# Reworking an Antibody Fv Against Ribosome-Binding Factor A

The target was ribosome-binding factor A from Bacteria.

Target sequence: MKEETQRQKKINRQLQRDLGEMLQQDGSAIHSGVMFTVTQVRVTADLSIARVYLSLFPADDPEAIVAKVNDAAGELRYNLGKRVRHQLRKVPELHFYLDDSLDYIEKIEDKLNED

Starting antibody, heavy and light chains: VH: QVQLKQSGPGLVQPGGSLSITCTVSGFSLTNYFMHWVRQSPGKGLEWLGVILVGDATAYNTPFTSRLSINKDNSKSQVFFKMNSLQSNDTAIYYCARSRHGDATKLDYWGQGTLVTVSA VL: DIQMTQSPVILSVSPGERVSFSCRASQSISKSLHWYQQRTNGSPRLLIKYALMLHSGIPSRFSGSGSGTDFTLSINSVESEDIADYYCQQFKSMPLTFGAGTKLELK

The two are predicted to dock like this:
């Protein structure tokens, strides 16, 4: 399905809040000195996978930091399950991505402002 | 055109509160981080904190108990509030932006707000 | 916190001279450093990003070098409009920190 259901949208918002709180509390154990923000969650209709998009501050190597988060995904999923066990029929696998949606637009704007 | 316009200068009594509004144009606050930095003769440029695209904040440790940064995306405004000011808080206060994919690059700055705390 | 030390405090030069600004970090920050210019009564202006990269709209007479703990900003031929204060800023970790600045002035 190319468009998310209202149920998926509701779950996306719930997971964004829960994962955001978890990373705020425990993110320093993954990578110290960085603030993690969950900017978007996209769950599949069958609840098998949740795609979790992160913004990082500060980050000198954001791709490496996201890789560390993915290495911790199993532990994050386990803890997520404790938070949502009465709300969801199953806990999705977590796949973390760098939210880079603005980088393309900024590169275009920088190009238009040169010369 | 990207612009960050700060509310005018402040005179604050010791123990008082400071509020500065940064009004932005040419970009959306939903897509950028907003930082606050102050500049004083004694300490130079000092990073105070940031509000992220999702409204989460981070503050420099000495300020965590008395600093609050908020925003209203629909009004394109960022609000800086600091309590319990003392004479060593006299400084020029700046808002500055960064994009979330390059969150440390402060590419546009406001004009600055001179804040004087009377002795 | 990562401390940034700039030297010298003041550079006095004639127009056309080459000048270099030094910035040292209290621990390795790789290339996680930006340089800013601030003219009298102005706001800081981003010059060099990631220690080496010229920001859009900045004249090519500016350049940056260094990695780890030692960084240099250079102007290969100073112009009168370059009279300003220059600051380095690390972004390896929170809090973001700045050097105390180097003032460039004309003889």
């Amino acid at each position: 399905m190319k468009e998310e259901t209202q149920r998926q949208k509701k779950i996306n918002r719930q997971l964004q809040r829960d994962l955001g709180e978890m990373l705020q509390q425990d993110g320093s154990a993954i990578h110290s000195g960085v603030m993690f923000t969950v900017t978007q969650v996209r769950v599949t209709a069958d609840l098998s996978i949740a795609r979790v998009y992160l913004s990082l501050f500060p980050a000198d190597d954001p791709e490496a930091i996201v890789a560390k988060v993915n290495d911790a995904a199993g532990e994050l999923r386990y803890n997520l399950g404790k938070r949502v066990r009465h709300q969801l029929r199953k806990v999705p696998e977590l796949h973390f991505y760098l939210d880079d949606s603005l980088d393309y637009i900024e590169k275009i704007e920088d190009k238009l402002n040169e010369d | 055109q990207v612009q960050l316009k700060q509310s005018g200068p402040g005179l604050v009594q010791p123990g008082g509160s400071l509020s500065i509004t940064c009004t932005v144009s040419g970009f959306s606050l939903t897509n950028y981080f907003m930082h606050w930095v102050r500049q004083s003769p004694g300490k130079g440029l000092e990073w105070l904190g940031v509000i992220l695209v999702g409204d989460a904040t981070a503050y420099n440790t000495p300020f965590t108990s008395r600093l609050s940064i908020n925003k209203d995306n629909s009004k394109s405004q960022v609000f800086f509030k600091m309590n319990s000011l003392q004479s060593n808080d006299t400084a020029i206060y700046y808002c500055a932006r960064s994009r979330h994919g390059d969150a440390t690059k402060l590419d546009y700055w406001g004009q600055g707000t001179l804040v004087t705390v009377s002795a | 916190d990562i401390q940034m030390t700039q030297s010298p405090v003041i550079l006095s030069v004639s127009p056309g001279e080459r000048v270099s600004f030094s910035c040292r970090a209290s621990q390795s920050i790789s290339k996680s450093l930006h340089w800013y210019q601030q003219r009298t009564n102005g706001s800081p202006r981003l010059l060099i990003k990631y220690a080496l990269m010229l920001h859009s709209g900045i004249p090519s007479r500016f350049s940056g070098s260094g990695s780890g703990t030692d960084f240099t900003l250079s102007i290969n031929s100073v112009e009168s409009e370059d009279i300003a204060d220059y600051y380095c800023q690390q972004f390896k970790s929170m809090p973001l920190t700045f050097g105390a600045g180097t003032k460039l002035e004309l003889k």

Every structure and every change in binding described here was computed, not measured.

## Heavy H to Y at position 100, light S to V at position 32

The first design carried two mutations: H to Y at position 100, in the third heavy-chain loop (CDR-H3), and S to V at position 32, in the first light-chain loop (CDR-L1). Positions count straight along each chain. The template had no reliable modelled pose, so neither old residue could be assigned a contact.

The model suggested that this pair left affinity for the target lower than before, and the template stayed as it was. Y100 and V32 had no dependable placement either, so the contacts offer no explanation.

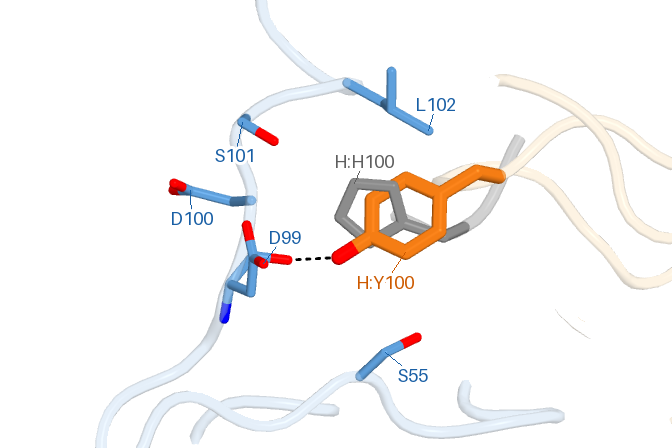
Heavy H to Y at position 100, with the old side chain in gray, the new one in orange and target residues including D99 and S101 in blue. Here and below, any dashes link polar atoms that lie close in one sampled model; the description keeps to bonds found in a majority of the models.

## Heavy A to L at position 58, heavy G to H at position 101

Next came A to L at position 58, in the second heavy loop (CDR-H2), and G to H at position 101 in CDR-H3. Again, the template gave no trustworthy contacts for the old residues.

Our model suggested that the two mutations together hindered recognition of the target, so neither was kept. The new pose was also too uncertain to interpret. Both side chains were bulkier than those they replaced, but whether size was the problem cannot be read from this design.

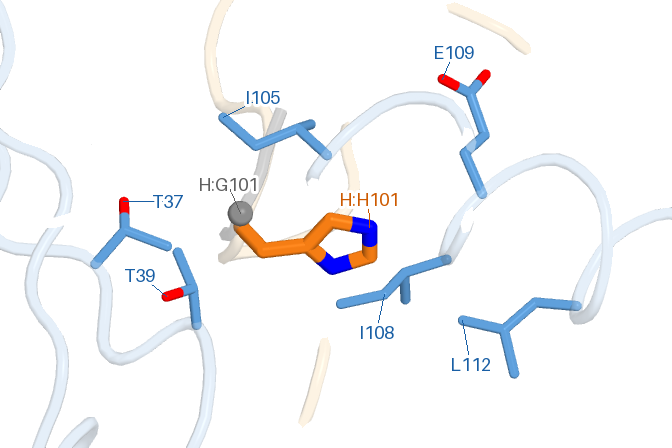
Heavy G to H at position 101, with the old binder laid onto the new pose near the target's T37, T39 and I108.

## Heavy Y to H at position 32, heavy R to K at position 99

This design combined Y to H at position 32, in the first heavy loop (CDR-H1), with R to K at position 99 in CDR-H3. The old contacts were still unresolved.

If both mutations were made, binding to the target would probably be untouched, the model indicated, and the template was retained. Heavy K99 was placed against the target's E106 in a salt bridge, while H32 only grazed the same residue. The positive charge of lysine suits an acidic partner, and arginine carries that charge too, which may be why little changed.

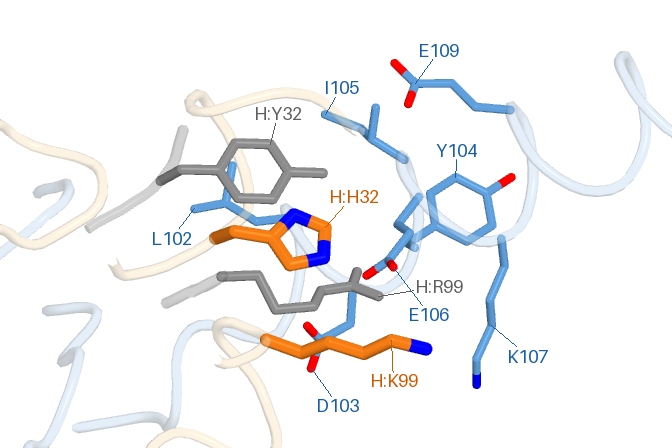
Heavy R to K at position 99 and Y to H at position 32, near the target's E106 and D103.

## Heavy N to K at position 31, heavy T to R at position 104

Here a positive charge was added at each of two heavy-chain sites: N to K at position 31 in CDR-H1 and T to R at position 104 in CDR-H3. The template's contacts at both remained undefined.

Given this pair, the model expected binding that was diminished, and the template did not change. Neither K31 nor R104 settled into a believable position, so the cause stays open.

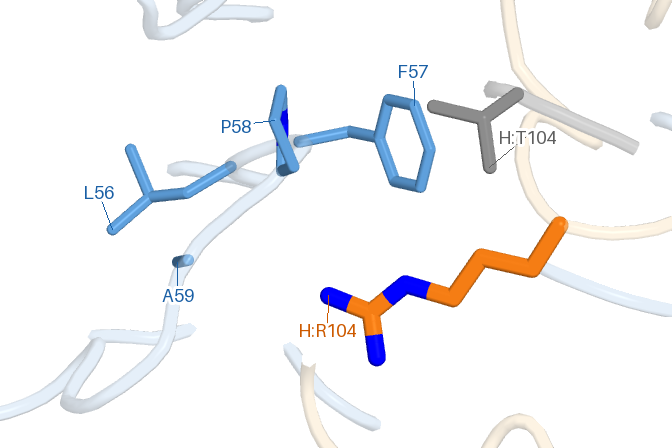
Heavy T to R at position 104, near the target's F57, P58 and A59.

## Heavy H to R at position 100, heavy A to S at position 103

Two CDR-H3 mutations followed: H to R at position 100 and A to S at position 103. The old histidine and alanine had no contacts that could be trusted.

For the binder carrying both, association with the target was predicted to be favored over the template, and both were carried forward. R100 formed a salt bridge with the target's D99, and S103 rested against F57. Opposite charges at position 100 plausibly helped, though the two mutations were not tested apart.

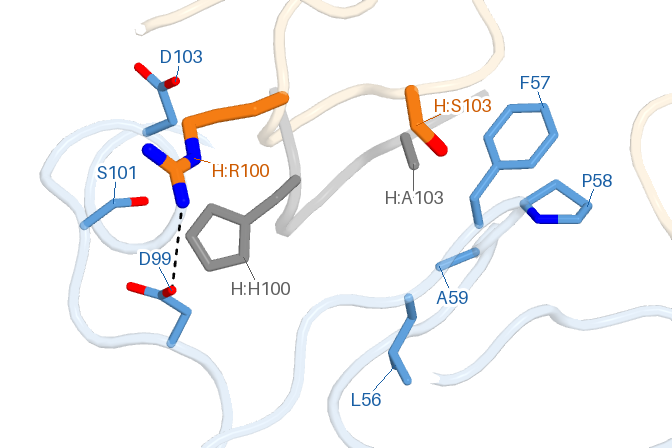
Heavy H to R at position 100 and A to S at position 103, near the target's D99 and F57.

## Heavy N to D at position 31, light F to V at position 91

The new template met N to D at position 31 in CDR-H1 and F to V at position 91, in the third light loop (CDR-L3). Heavy N31 had no steady contact with the target, while light F91 lay against D60.

The model suggested that these mutations left affinity for the target about where it was, and they were not adopted. D31 now sat against the target's L102, and V91 made only slight contact with P58. Heavy S103 gained a hydrogen bond to the backbone of A59, but light M94 lost its contacts with G33 and M35. These gains and losses may have roughly offset each other.

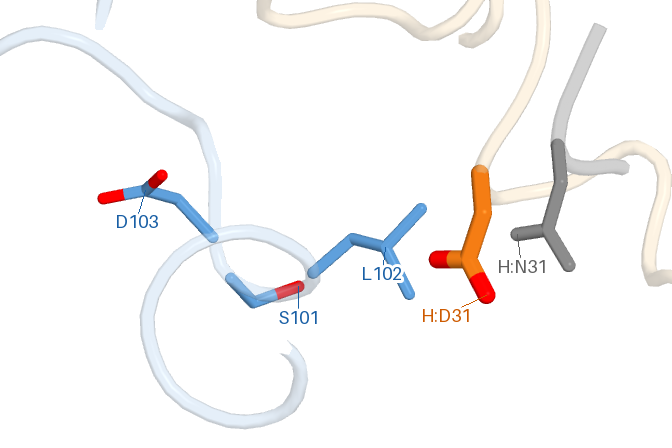
Heavy N to D at position 31, near the target's L102 and D103.

## Heavy R to F at position 99, light S to A at position 32

The next pair was R to F at position 99 in CDR-H3 and S to A at position 32 in CDR-L1. Heavy R99 had held a salt bridge with the target's E106, and light S32 a hydrogen bond to D60.

Our model suggested that the pair enhanced recognition of the target, and both mutations entered the template. The binder shifted its pose. F99 lay against L102 and D103, while A32 made only light contact with D60. An aromatic ring is a natural neighbor for leucine, which may have outweighed the lost polar contacts.

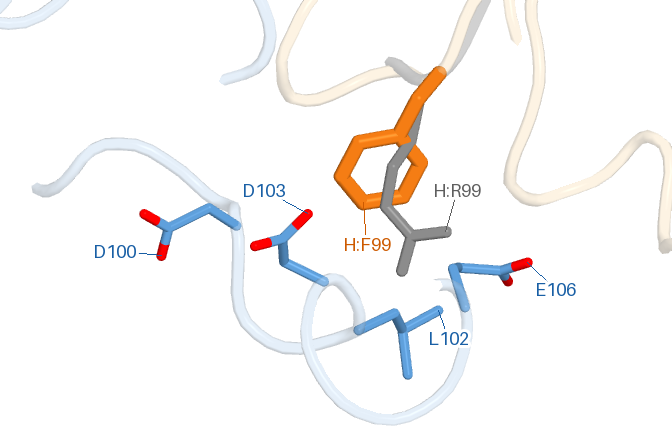
Heavy R to F at position 99, with the old binder laid onto the new pose near the target's L102, D103 and E106.

## Heavy F to H at position 33, heavy G to L at position 54

This design joined F to H at position 33 in CDR-H1 with G to L at position 54 in CDR-H2. Heavy F33 had been packed against the target's F57, and G54 had only brushed T37.

If both mutations were made, binding to the target would probably be improved, according to the model, and both were carried forward. H33 exchanged the F57 contact for a hydrogen bond to S55, and L54 settled firmly on T37. Leucine offers more surface than glycine, a likely but unisolated source of the gain.

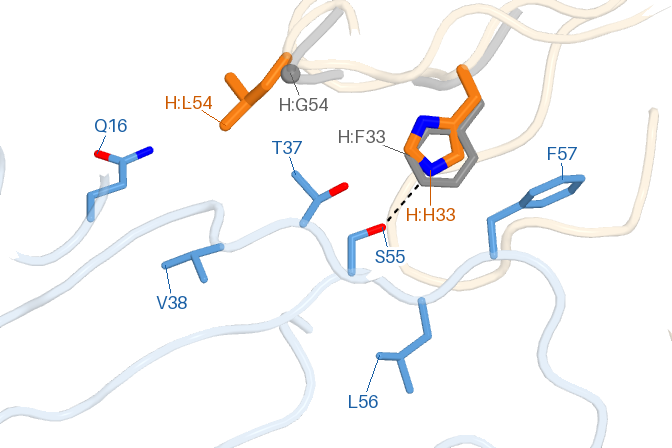
Heavy F to H at position 33 and G to L at position 54, near the target's S55, F57 and T37.

## Heavy F to L at position 99, light A to Q at position 32

Positions 99 and 32 came up again, now as F to L in CDR-H3 and A to Q in CDR-L1. In the template, heavy F99 touched the target's L102 and E106, and light A32 touched D60.

Given these mutations, the model expected binding that was greatly diminished, and the template was kept. The predicted pose was no longer dependable, so no new contacts could be assigned. Leucine lacks the aromatic ring of phenylalanine, and glutamine is larger and more polar than alanine; either change could have contributed.

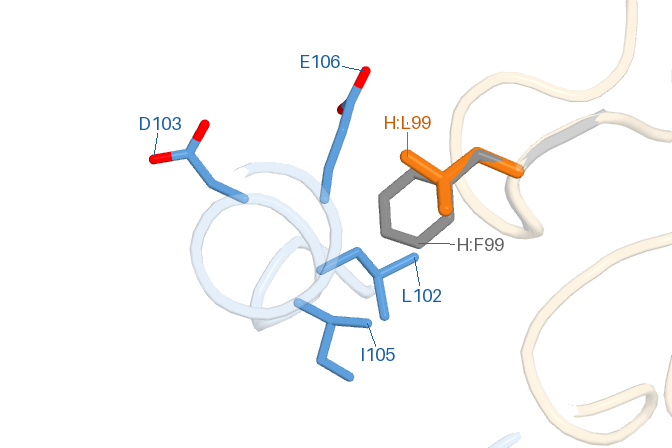
Heavy F to L at position 99, with the variant laid onto the earlier design's pose near the target's L102 and E106.

## Heavy V to Q at position 53, light K to Y at position 92

This pair was V to Q at position 53 in CDR-H2 and K to Y at position 92 in CDR-L3. Heavy V53 lightly touched the target's T37 and T39, and light K92 held a salt bridge with D60.

For the binder carrying both, association with the target was predicted to be strongly disfavored relative to the template, which stayed in place. Q53 made only light contact with T39 and S55. Y92 still lay against D60, but without a positive charge it could not keep the salt bridge, a plausible part of the loss.

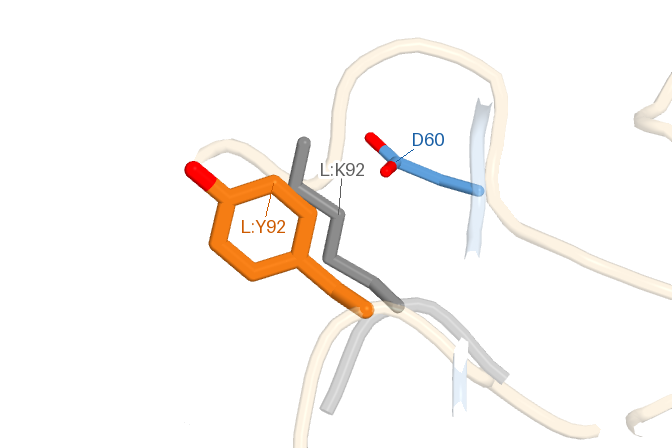
Light K to Y at position 92, near the target's D60.

## Heavy L to Q at position 52, heavy G to D at position 101

Next were L to Q at position 52 in CDR-H2 and G to D at position 101 in CDR-H3. Heavy L52 was packed against the target's M35 and F57, while G101 lightly touched L98 and D99.

The model suggested that this pair left affinity for the target far lower than before, and neither mutation was kept. No reliable pose remained. Polar glutamine is a poorer match for M35 and F57, and aspartate brought negative charge near D99; the design cannot separate these effects.

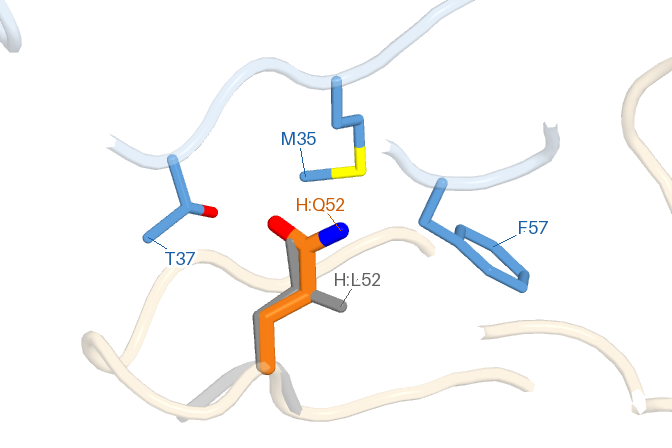
Heavy L to Q at position 52, with the variant laid onto the earlier design's pose near the target's M35 and F57.

## Heavy L to S at position 52, heavy A to L at position 56

Position 52 changed again, to S, alongside A to L at position 56, also in CDR-H2. Heavy L52 still bridged the target's M35 and F57, and A56 lightly touched M35.

Our model suggested that the two mutations severely hindered recognition of the target, and the template was unchanged. S52 kept M35 but lost F57. L56 gained T37, yet heavy A58 and light M94 both let go of M35. The smaller, polar serine probably covered the greasy surface less well.

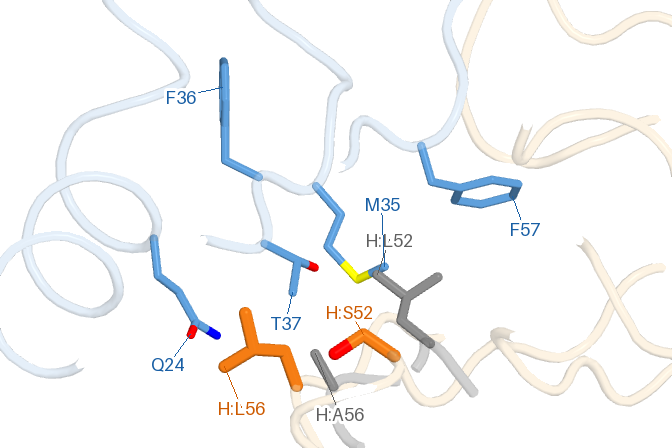
Heavy L to S at position 52 and A to L at position 56, near the target's M35, T37 and F57.

## Heavy H to F at position 33, heavy R to K at position 100

This design returned position 33 to F in CDR-H1 and changed R to K at position 100 in CDR-H3. Heavy H33 had a hydrogen bond to the target's S55; R100 had a salt bridge with D99 and a backbone hydrogen bond to S55.

If both mutations were made, binding to the target would probably be improved, the model indicated, and both joined the template. F33 packed on F57 again. K100 kept the salt bridge and the backbone bond and added a hydrogen bond to S101. Lysine preserved the needed charge, but the gain cannot be assigned to either mutation alone.

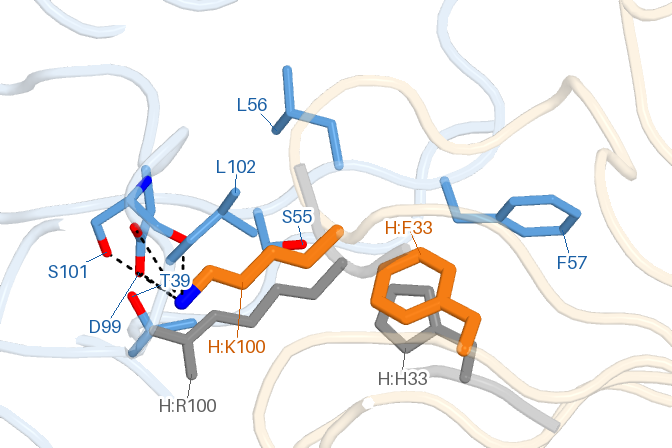
Heavy R to K at position 100 and H to F at position 33, near the target's D99, S101, S55 and F57.

## Heavy V to I at position 50, heavy G to R at position 101

Now V to I at position 50 in CDR-H2 was paired with G to R at position 101 in CDR-H3. Heavy V50 was packed against the target's F57, and G101 made light contacts with P62, L98, D99 and D100.

Given this pair, the model expected binding that was sharply diminished, and the template held. I50 stayed on F57, and R101 even gained a salt bridge with D103. However, heavy F99 lost D100 and S101, and heavy Y32 lost L102. The bulky arginine may have disturbed its neighbors, at a cost its new charge pairing did not repay.

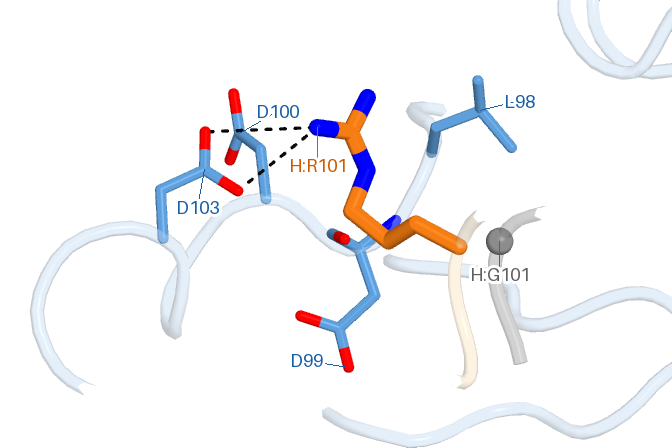
Heavy G to R at position 101, near the target's D99, D100 and D103.

## Heavy F to H at position 33, light F to Y at position 91

The last design put H back at position 33 in CDR-H1 and changed F to Y at position 91 in CDR-L3. Heavy F33 lay on the target's F57, and light F91 on D60.

For the binder carrying both, association with the target was predicted to be on par with the template, so neither was adopted. H33 recovered its hydrogen bond to S55 in exchange for F57, and Y91 touched A59 as well as D60. Heavy Y32 lost L102. Both residues at position 33 appear workable, each with its own partner.

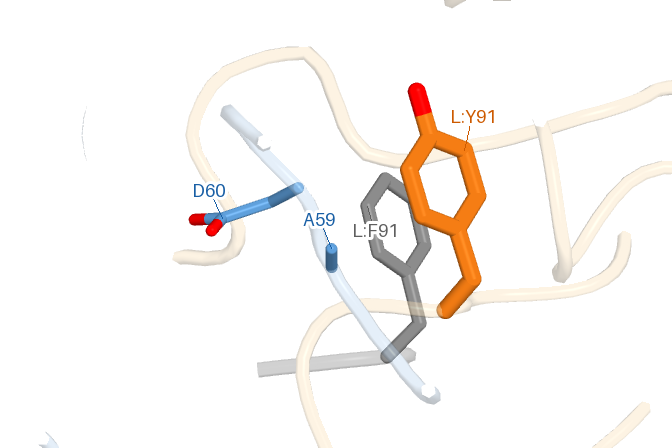
Light F to Y at position 91, near the target's A59 and D60.

## The final design

The best design overall was the template carrying F33 and K100. Compared with the starting antibody, it had L54, F99, K100 and S103 in the heavy chain and A32 in the light chain. Its predicted binding was far stronger than the start's, and its modelled interface was well defined.

Final antibody, heavy and light chains: VH: QVQLKQSGPGLVQPGGSLSITCTVSGFSLTNYFMHWVRQSPGKGLEWLGVILVLDATAYNTPFTSRLSINKDNSKSQVFFKMNSLQSNDTAIYYCARSFKGDSTKLDYWGQGTLVTVSA VL: DIQMTQSPVILSVSPGERVSFSCRASQSISKALHWYQQRTNGSPRLLIKYALMLHSGIPSRFSGSGSGTDFTLSINSVESEDIADYYCQQFKSMPLTFGAGTKLELK

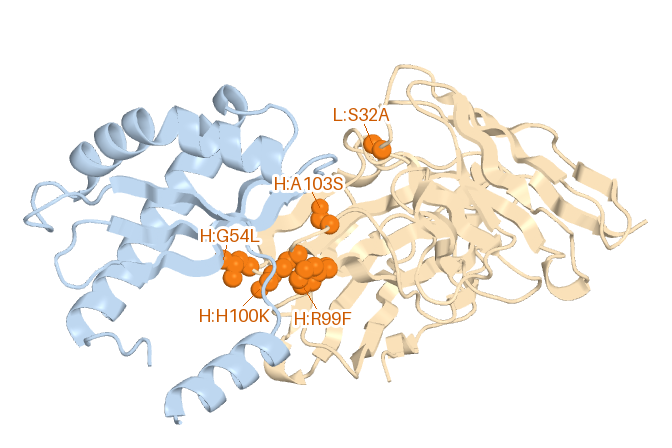
The whole final complex, with the target in pale blue, the binder in pale orange and the side chains that differ from the start as orange spheres.

## What this target wants from a binder

The predictions favor a greasy center bordered by well-placed positive charge. The target's F57 and M35 form that center, met by heavy F33, H35, W47, V50, L52 and A58 and by light M94 and L96. Position 52 seems to need a nonpolar side chain: both polar replacements came with large predicted losses, though each had a companion mutation. Leucine at heavy 54 suits T37. Position 33 accepts F or H.

Around this center, the acidic residues call for positive charge at particular places. Heavy position 100 favors K or R facing D99, and light K92 is best left to pair with D60. Charge is not welcome everywhere: K31 and R104 came together in a weaker design, and R101 in a much weaker one despite its salt bridge.

Heavy position 99 favors phenylalanine, which reaches D100, S101 and L102 in the final model; leucine there accompanied a large loss. Glycine at heavy 101 is the safest choice, since H, D and R all appeared in designs predicted to be worse, though never alone. At light 32, small alanine is favored, with V and Q both found in weaker pairs. What to avoid, then, is polarity at heavy 52, bulk or charge at heavy 101, and the loss of the positive charges that face D99 and D60.